# Fitting an antibody to a charged patch on an NTF2 family protein

How can an antibody grip a surface where charged side chains lie among small nonpolar ones and exposed backbone? Burying a polar group costs it its water, so a binder must supply partners while also fitting the shape. Here the target is a nuclear transport factor 2 family protein from Sphaerisporangium, and the binder is an antibody Fv.

Target sequence: MDVIERYFQVAQRQDHEGVAACFSEDGVVVDEGRAYRGRPEIQGWREATAGTWTYTVTVLDTEHLGGQEYKAHTLVRGDFPGGEVKLTFRFTLRDGLIARLHIGEQP

Starting binder: VH: EVQLVESGGGLVQPGGSLRLSCAASGFTFSSYIIHWVRQSPGKGLEWVARILPKNGDTRYADSVKGRFTISADTSKNTAYLQMNSLRAEDTAIYYCSREKLGGNDYFDYWGQGTLVTVSS VL: DIQMTQSPILLSASVGDRVTITCRASQDIDNLLAWYQQRTNGSPRLLIYSANKLQSGVPSRFSGSRSGTDFTLTISSLQPEDIADYYCQQLLEYPFTFGAGTKVEIK

This is the structural model for those sequences.
Amino acid sequence: MDVIERYFQVAQRQDHEGVAACFSEDGVVVDEGRAYRGRPEIQGWREATAGTWTYTVTVLDTEHLGGQEYKAHTLVRGDFPGGEVKLTFRFTLRDGLIARLHIGEQP
Amino acid sequence: EVQLVESGGGLVQPGGSLRLSCAASGFTFSSYIIHWVRQSPGKGLEWVARILPKNGDTRYADSVKGRFTISADTSKNTAYLQMNSLRAEDTAIYYCSREKLGGNDYFDYWGQGTLVTVSS
Amino acid sequence: DIQMTQSPILLSASVGDRVTITCRASQDIDNLLAWYQQRTNGSPRLLIYSANKLQSGVPSRFSGSRSGTDFTLTISSLQPEDIADYYCQQLLEYPFTFGAGTKVEIK
Repeated sequence: MDVIERYFQVAQRQDHEGVAACFSEDGVVVDEGRAYRGRPEIQGWREATAGTWTYTVTVLDTEHLGGQEYKAHTLVRGDFPGGEVKLTFRFTLRDGLIARLHIGEQP
Repeated sequence: EVQLVESGGGLVQPGGSLRLSCAASGFTFSSYIIHWVRQSPGKGLEWVARILPKNGDTRYADSVKGRFTISADTSKNTAYLQMNSLRAEDTAIYYCSREKLGGNDYFDYWGQGTLVTVSS
Repeated sequence: DIQMTQSPILLSASVGDRVTITCRASQDIDNLLAWYQQRTNGSPRLLIYSANKLQSGVPSRFSGSRSGTDFTLTISSLQPEDIADYYCQQLLEYPFTFGAGTKVEIK
């Protein structure tokens, strides 16, 4: 199972430690103008988000951008304001783990 | 009302030790990363250390690694900075600040600071 | 470590003037930059986060912008209470580094 598929699988079942384990030790998440550096902060980010909102993520499609970079277009639905949002997940992989993840709204 | 109150500063000789406290109120302590930042006339603002109070994970600036230890007591909503083997260049005002996990609030609140003077 | 080069060091202006302070990052930091104000005998106060987003309670005469690795804080009409030191900070990676500061004073 590739690490991108595993990321969405463990995130969907709210396995926050499992999400952090998808990243390299110095992996970075950039989410809406914030950075979370290393597995402990990434786990904390997931725990804080799950404590605030209940939501689901549907992967609409994925594409290989070249090299170790991949993009997933998603639809997020939940109890946050607006109720749904399209988000783009851009992954940079290293040694079978996620070195960087950028999450943002599609332009 | 959000508050961060630093205490424990003072005059200490080189090689000495000092423990700073950062008492937090008005917010959910475990939802934040707690940082120590220091400010000196010659060097300006310098990030020192941070802790995730929920799980105890820590990081340090290279200049303080092995000498300073950051900790937190979530039952008291308080973070601490244990400073050992103090040097003259550690002389500064020490601020604690917060950074919310899962939000857009950078270092949005800072305490009033506590002065540490390391001098013979 | 990421260096933040801030200019000018000293800015003398009249009340009502448009004031511009710049920071340049030594590498790409995305939009992960904050601006702080520090009045004499005060603590830093967050003005701008994510390069261009105004913190709650900060007057609208403050604004931020980004062009690549160059970041700008603008005060559209300087007021007497804006006399302070101003600092930028990058938040992409540890150690979080600050600019050396800009002192704004009345000419």

All structures and changes in binding are computed predictions, and none is confirmed by measurement.

Binder residues are marked HC (heavy chain) or LC (light chain) and numbered sequentially along each chain, not by an antibody scheme. Unmarked residues belong to the target. The site spans strand residues such as V30, R34 to R37, R100 and H102, a loop at G33, and a helical stretch from P40 to A48. Each design is compared with the parent sequence, meaning the best so far.

## Design 1

Is the interaction likely to be reinforced by HC N55->W, HC D57->I and HC E99->Q?

Result: No, it is likely to be severely undermined.

In the parent sequence, HC N55 grazes P40 and HC D57 rests against it, while HC E99 in CDR-H3 forms salt bridges with R34 and R37. The variant has no reliable modelled pose. Glutamine cannot balance the arginines' charge, a plausible cause, though the other swaps may contribute.

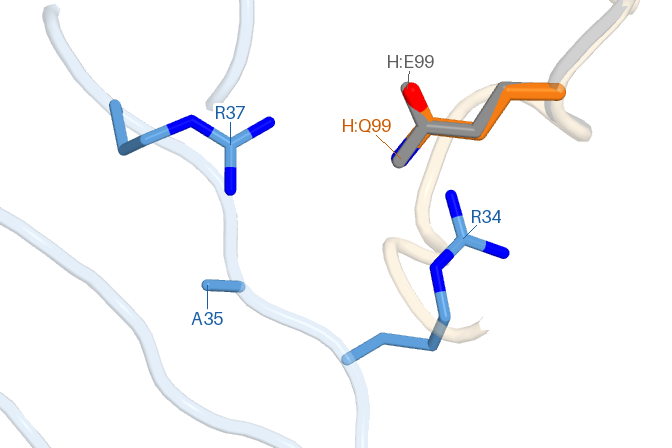
HC E99->Q near R34 and R37, overlaid on the parent pose, with the old side chain gray, the new one orange and target residues blue. Dashes in these pictures mark polar contacts in a single prediction; the discussion ignores those that don't recur across predictions.

## Design 2

Is binding enhanced by HC G102->V, HC G103->N and HC Y106->F?

Result: No, predicted binding is diminished.

The CDR-H3 glycines HC G102 and HC G103 make backbone hydrogen bonds to Y36 and R34, respectively, and HC Y106 bonds to the G33 backbone. Added side chains may crowd this close approach, and phenylalanine lacks a hydroxyl. With the new pose uncertain, no single swap can be blamed.

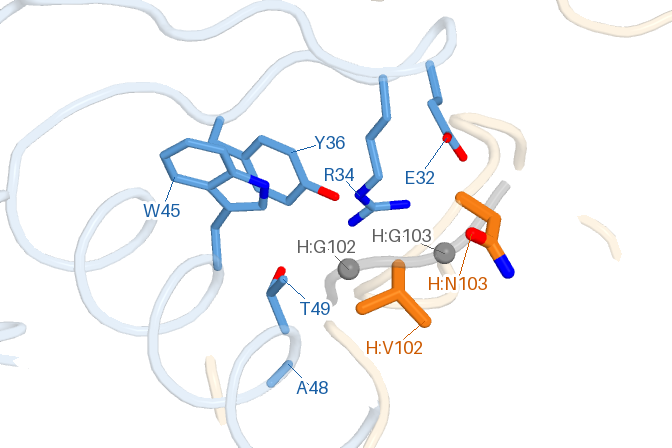
HC G102->V and HC G103->N near R34, Y36 and W45.

## Design 3

Is a variant with HC G102->F, HC N104->P and LC Y94->V likely to gain or lose affinity?

Result: It is likely to lose affinity.

HC G102 bonds to Y36, HC N104 skims E32 and R34, and LC Y94 lies against R37 and hydrogen-bonds to E41. No dependable pose emerges. Bulk in place of glycine, a stiffened loop or the missing tyrosine could each be responsible.

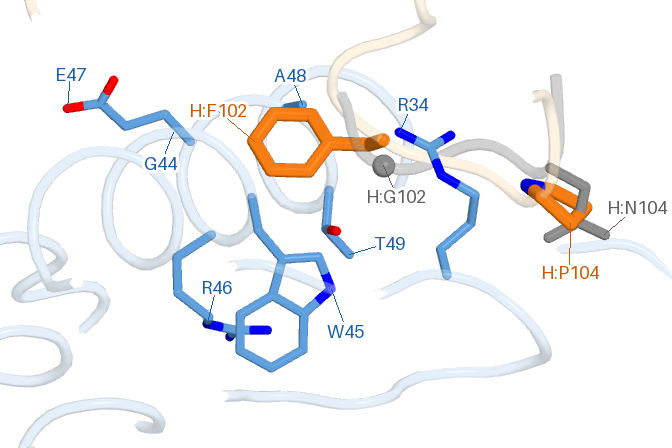
HC G102->F and HC N104->P near R34, W45 and A48, overlaid on the parent pose.

## Design 4

How does LC S50->H compare with the parent sequence?

Result: It probably underperforms by a wide margin.

LC S50 in CDR-L2 hydrogen-bonds to the G33 backbone. The histidine variant cannot be placed confidently, suggesting that a ring is too large so near the target's main chain.

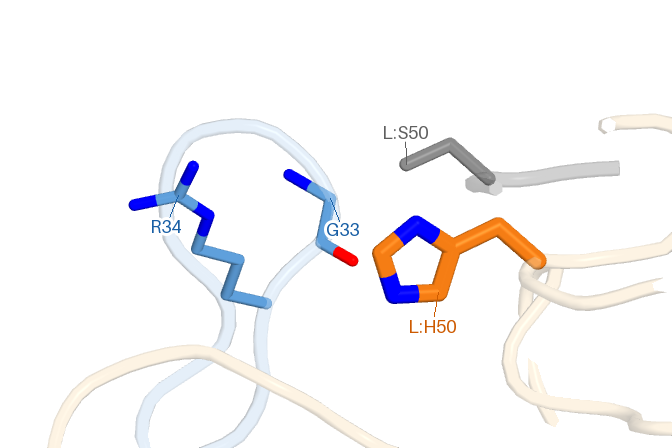
LC S50->H beside G33 and R34.

## Design 5

Is the interaction likely to be reinforced by HC N104->W?

Result: No, it is likely undermined.

HC N104 only brushes E32 and R34, and the tryptophan variant has no trustworthy pose. A large, mostly nonpolar ring may suit this charged edge poorly, or may disturb CDR-H3.

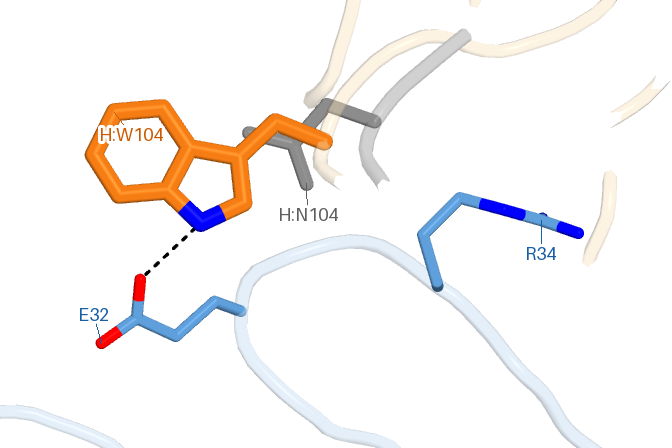
HC N104->W beside E32 and R34.

## Design 6

Is binding enhanced by LC S50->G?

Result: No, predicted binding is essentially unaltered, and the parent sequence stays.

Glycine gives up the hydrogen bond and scarcely reaches G33, while LC D30 gains a salt bridge with R100 that may compensate. Taken with the histidine result, this suggests that smallness matters more here than the hydroxyl.

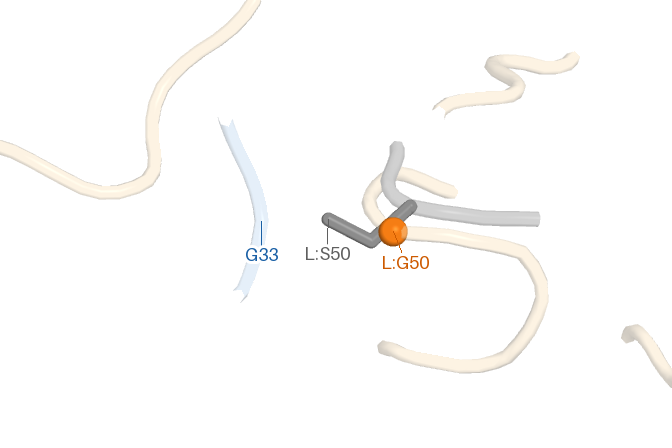
LC S50->G beside G33.

## Design 7

Is the LC D30->G variant likely to gain or lose affinity?

Result: It is likely to lose a great deal.

LC D30 in CDR-L1 makes only glancing contact with V30 and H102, which does not explain so large an effect. The variant's pose is unresolved; perhaps glycine loosens the loop.

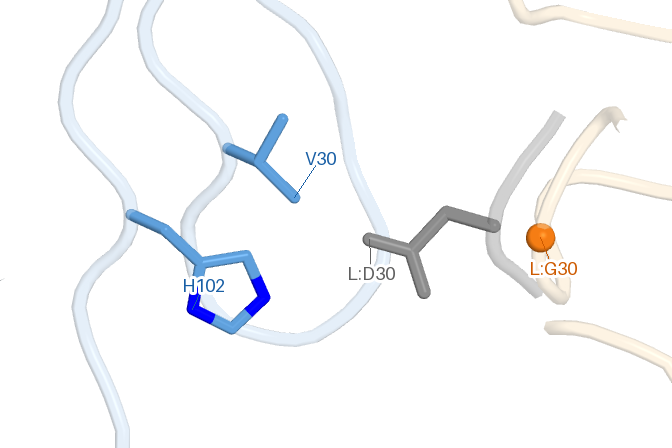
LC D30->G near V30 and H102.

## Design 8

How does LC Y94->F compare with the parent sequence?

Result: It probably underperforms.

LC Y94 in CDR-L3 packs against R37 and E41 and hydrogen-bonds to E41. Phenylalanine removes only the hydroxyl, yet no convincing pose remains. The glutamate appears to need a polar partner here.

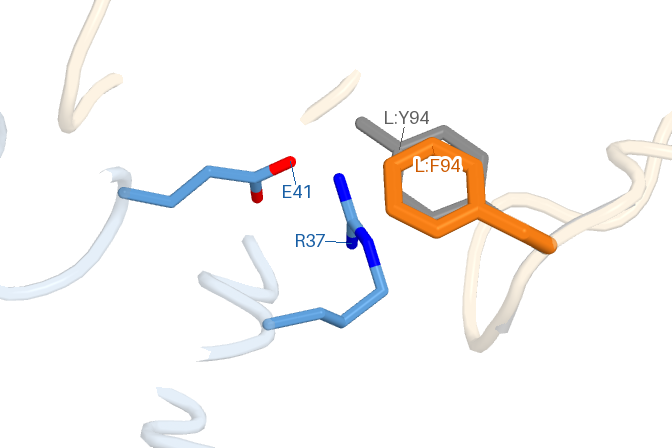
LC Y94->F near R37 and E41, overlaid on the parent pose.

## Design 9

Is the interaction likely to be reinforced by HC L52->Y, HC D105->G and LC Y94->L?

Result: No, it is likely to be badly undermined.

HC L52 sits against P40 and E41, and HC D105 grazes R34. The new pose is uncertain. Leucine, like phenylalanine, cannot keep the LC Y94 bond to E41, but the HC swaps may add to the damage.

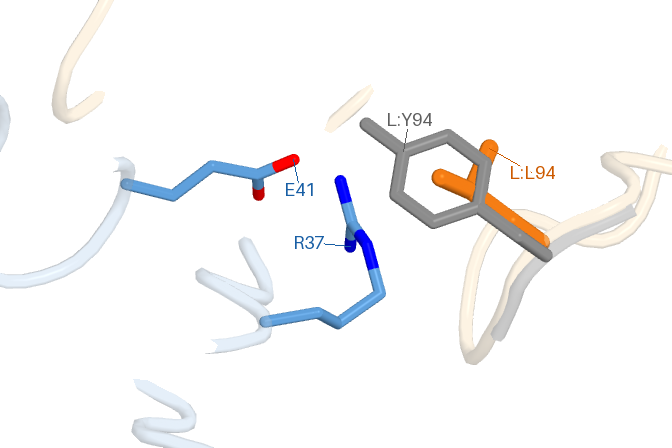
LC Y94->L near R37 and E41, overlaid on the parent pose.

## Design 10

Is binding enhanced by HC L52->F, HC D105->S and LC L91->F?

Result: No, binding is expected to be diminished.

Rings replace HC L52, on the helix, and LC L91, whose backbone bonds to R37, while HC D105 loses its charge near R34. Crowding is possible, but without a reliable pose the cause stays open.

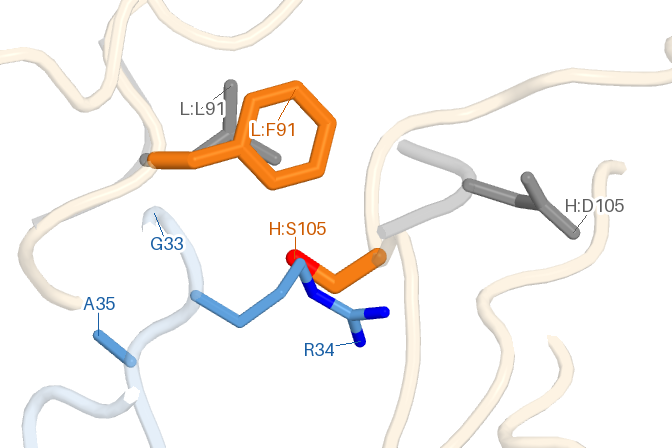
HC D105->S and LC L91->F near G33, R34 and A35, overlaid on the parent pose.

## Design 11

Is the HC Y106->W variant likely to gain or lose affinity?

Result: It is likely to gain affinity, and it becomes the parent sequence.

Tyrosine bonds to the G33 backbone and packs against G33 and R34; tryptophan keeps only the R34 packing. R34 also loses its salt bridge with HC E99 and its backbone bond with HC K100. A broad ring can suit arginine, but these contacts do not account for the gain.

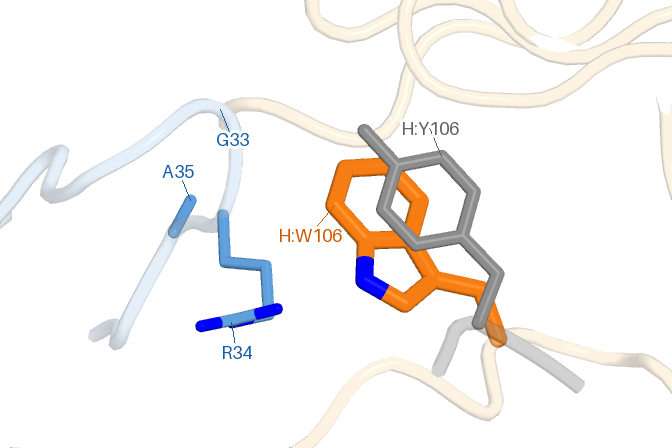
HC Y106->W beside G33, R34 and A35.

## Design 12

How does LC L92->Y compare with the parent sequence?

Result: It probably underperforms.

Tyrosine retains leucine's packing against R100 and adds a hydrogen bond to it. However, HC I33 no longer packs against E41, and LC D30 loses the bond it makes to H102 in the current parent sequence. The larger residue may shift the binder, costing more than it adds.

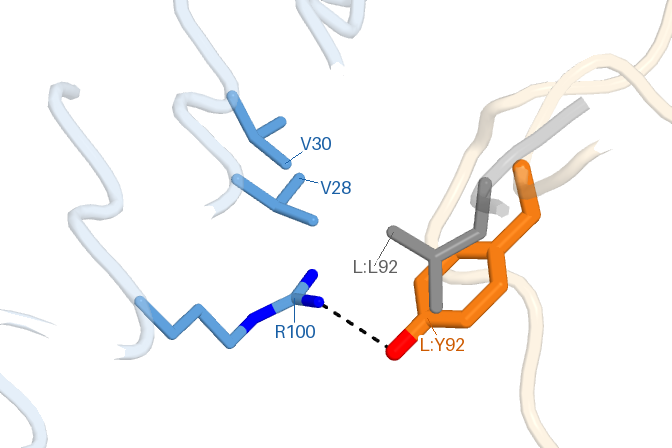
LC L92->Y near V28, V30 and R100.

## Design 13

Is the interaction likely to be reinforced by HC N104->E, HC W106->P and LC D30->Y?

Result: Yes, it is likely reinforced, and all three swaps carry forward.

LC Y30 trades a hydrogen bond to H102 for packing against V30 and H102. HC E104 loses asparagine's bond to R34, and HC P106 makes no consistent contact, yet HC E99 and HC K100 regain their hold on R34. Packing of LC L32 on A35 and LC L92 on R100 fades. The ring may cover the strands better, and proline may shape CDR-H3, but no swap is tested alone.

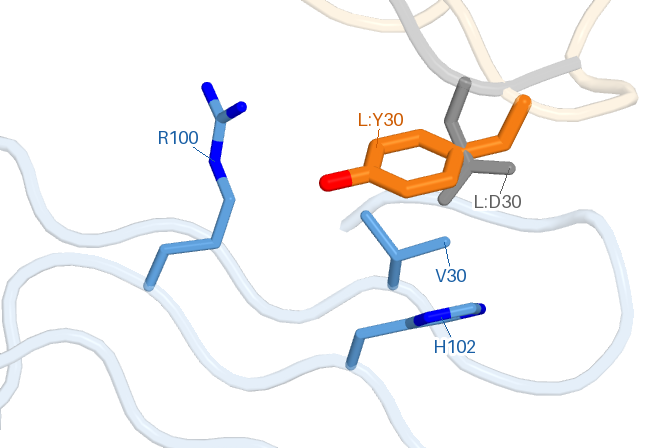
LC D30->Y near V30, R100 and H102.

## Design 14

Is binding enhanced by HC D57->I, HC G103->D and LC L92->S?

Result: No, predicted binding is sharply diminished.

HC D57 rests on P40, HC G103 bonds through its backbone to R34, and LC L92 lightly touches the strands around V30. The variant has no dependable pose. HC D57->I and replacement of HC G103 each appear in an earlier predicted loss, but never in isolation.

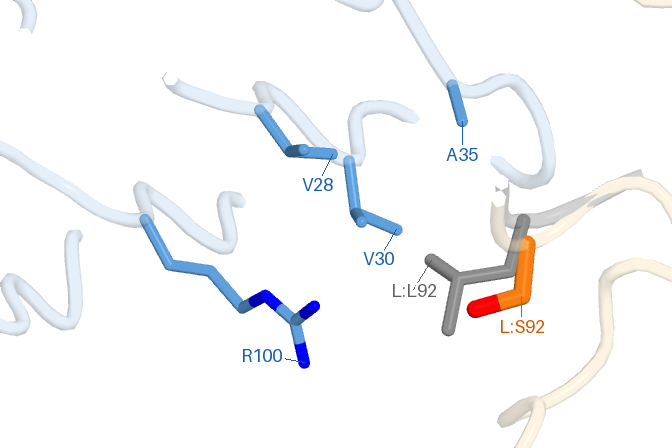
LC L92->S near V28, V30, A35 and R100, overlaid on the parent pose.

## Design 15

Is the LC L32->I variant likely to gain or lose affinity?

Result: It is likely to gain affinity, and the swap is kept.

Isoleucine preserves leucine's packing against V30, G33 and R34 and restores contact with A35. HC L101 now also meets E41, and LC Y30 meets R100. The side chains are the same size, so branching nearer the backbone presumably seats the binder better.

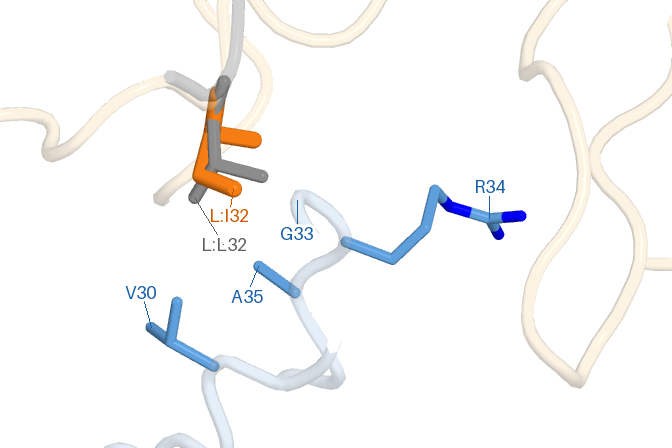
LC L32->I against V30, G33, R34 and A35.

## Design 16

How does HC L101->Y compare with the parent sequence?

Result: It probably underperforms.

Leucine nestles against Y36, E41 and G44, between strand and helix. Tyrosine keeps only the G44 contact, suggesting that its long, flat ring fits this space less well.

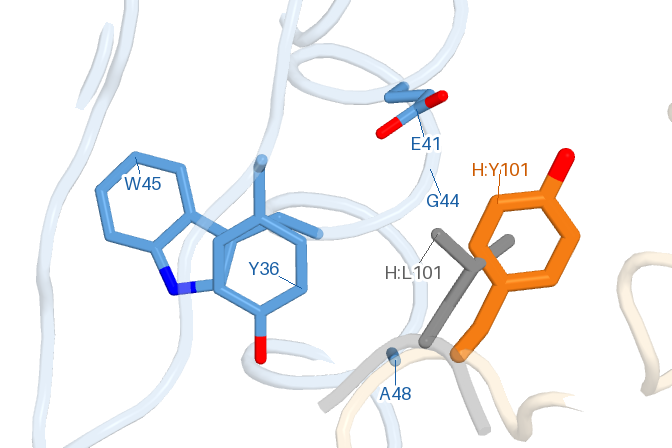
HC L101->Y near Y36, E41 and G44.

## What the target wants

Design 15 is the best overall, carrying HC N104->E, HC Y106->P, LC D30->Y and LC L32->I. Its modelled interface is confident, and it is predicted to bind far better than the starting binder.

Final binder: VH: EVQLVESGGGLVQPGGSLRLSCAASGFTFSSYIIHWVRQSPGKGLEWVARILPKNGDTRYADSVKGRFTISADTSKNTAYLQMNSLRAEDTAIYYCSREKLGGEDPFDYWGQGTLVTVSS VL: DIQMTQSPILLSASVGDRVTITCRASQDIYNILAWYQQRTNGSPRLLIYSANKLQSGVPSRFSGSRSGTDFTLTISSLQPEDIADYYCQQLLEYPFTFGAGTKVEIK

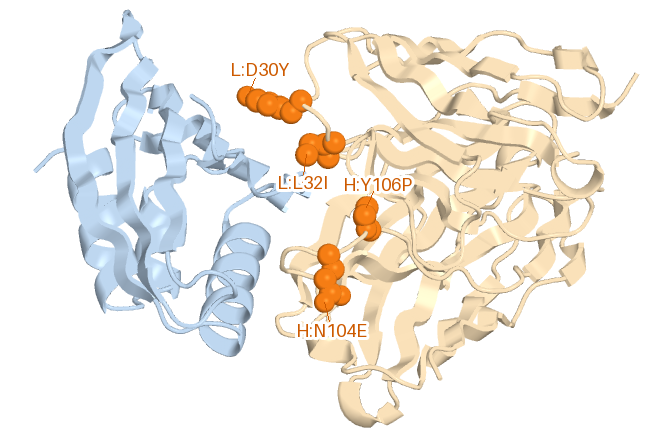
The final complex, with the target pale blue, the binder pale orange and side chains that differ from the start as orange spheres.

The predictions favor polar partners for the target's charges. In the final model, HC E99 pairs with R34 and R37, HC R50 with E41, HC K54 with E47 and LC E93 with R100, though none is tested alone. The clearest evidence is for tyrosine at LC 94, whose hydroxyl bonds to R37 and E41.

They also favor compact aliphatic packing: isoleucine at LC 32 against V30 and A35, and leucine at HC 101 against Y36 and the helix. Tyrosine at LC 30 covers V30, R100 and H102, and proline at HC 106 ends up against R34, although these two arrive together. Near the target's backbone, the preference is for a small residue at LC 50 and, less certainly, glycines at HC 102 and HC 103.

The predictions argue against glycine at LC 30, removing the hydroxyl at LC 94, and bulky rings at LC 50, LC 92, HC 101 or HC 104.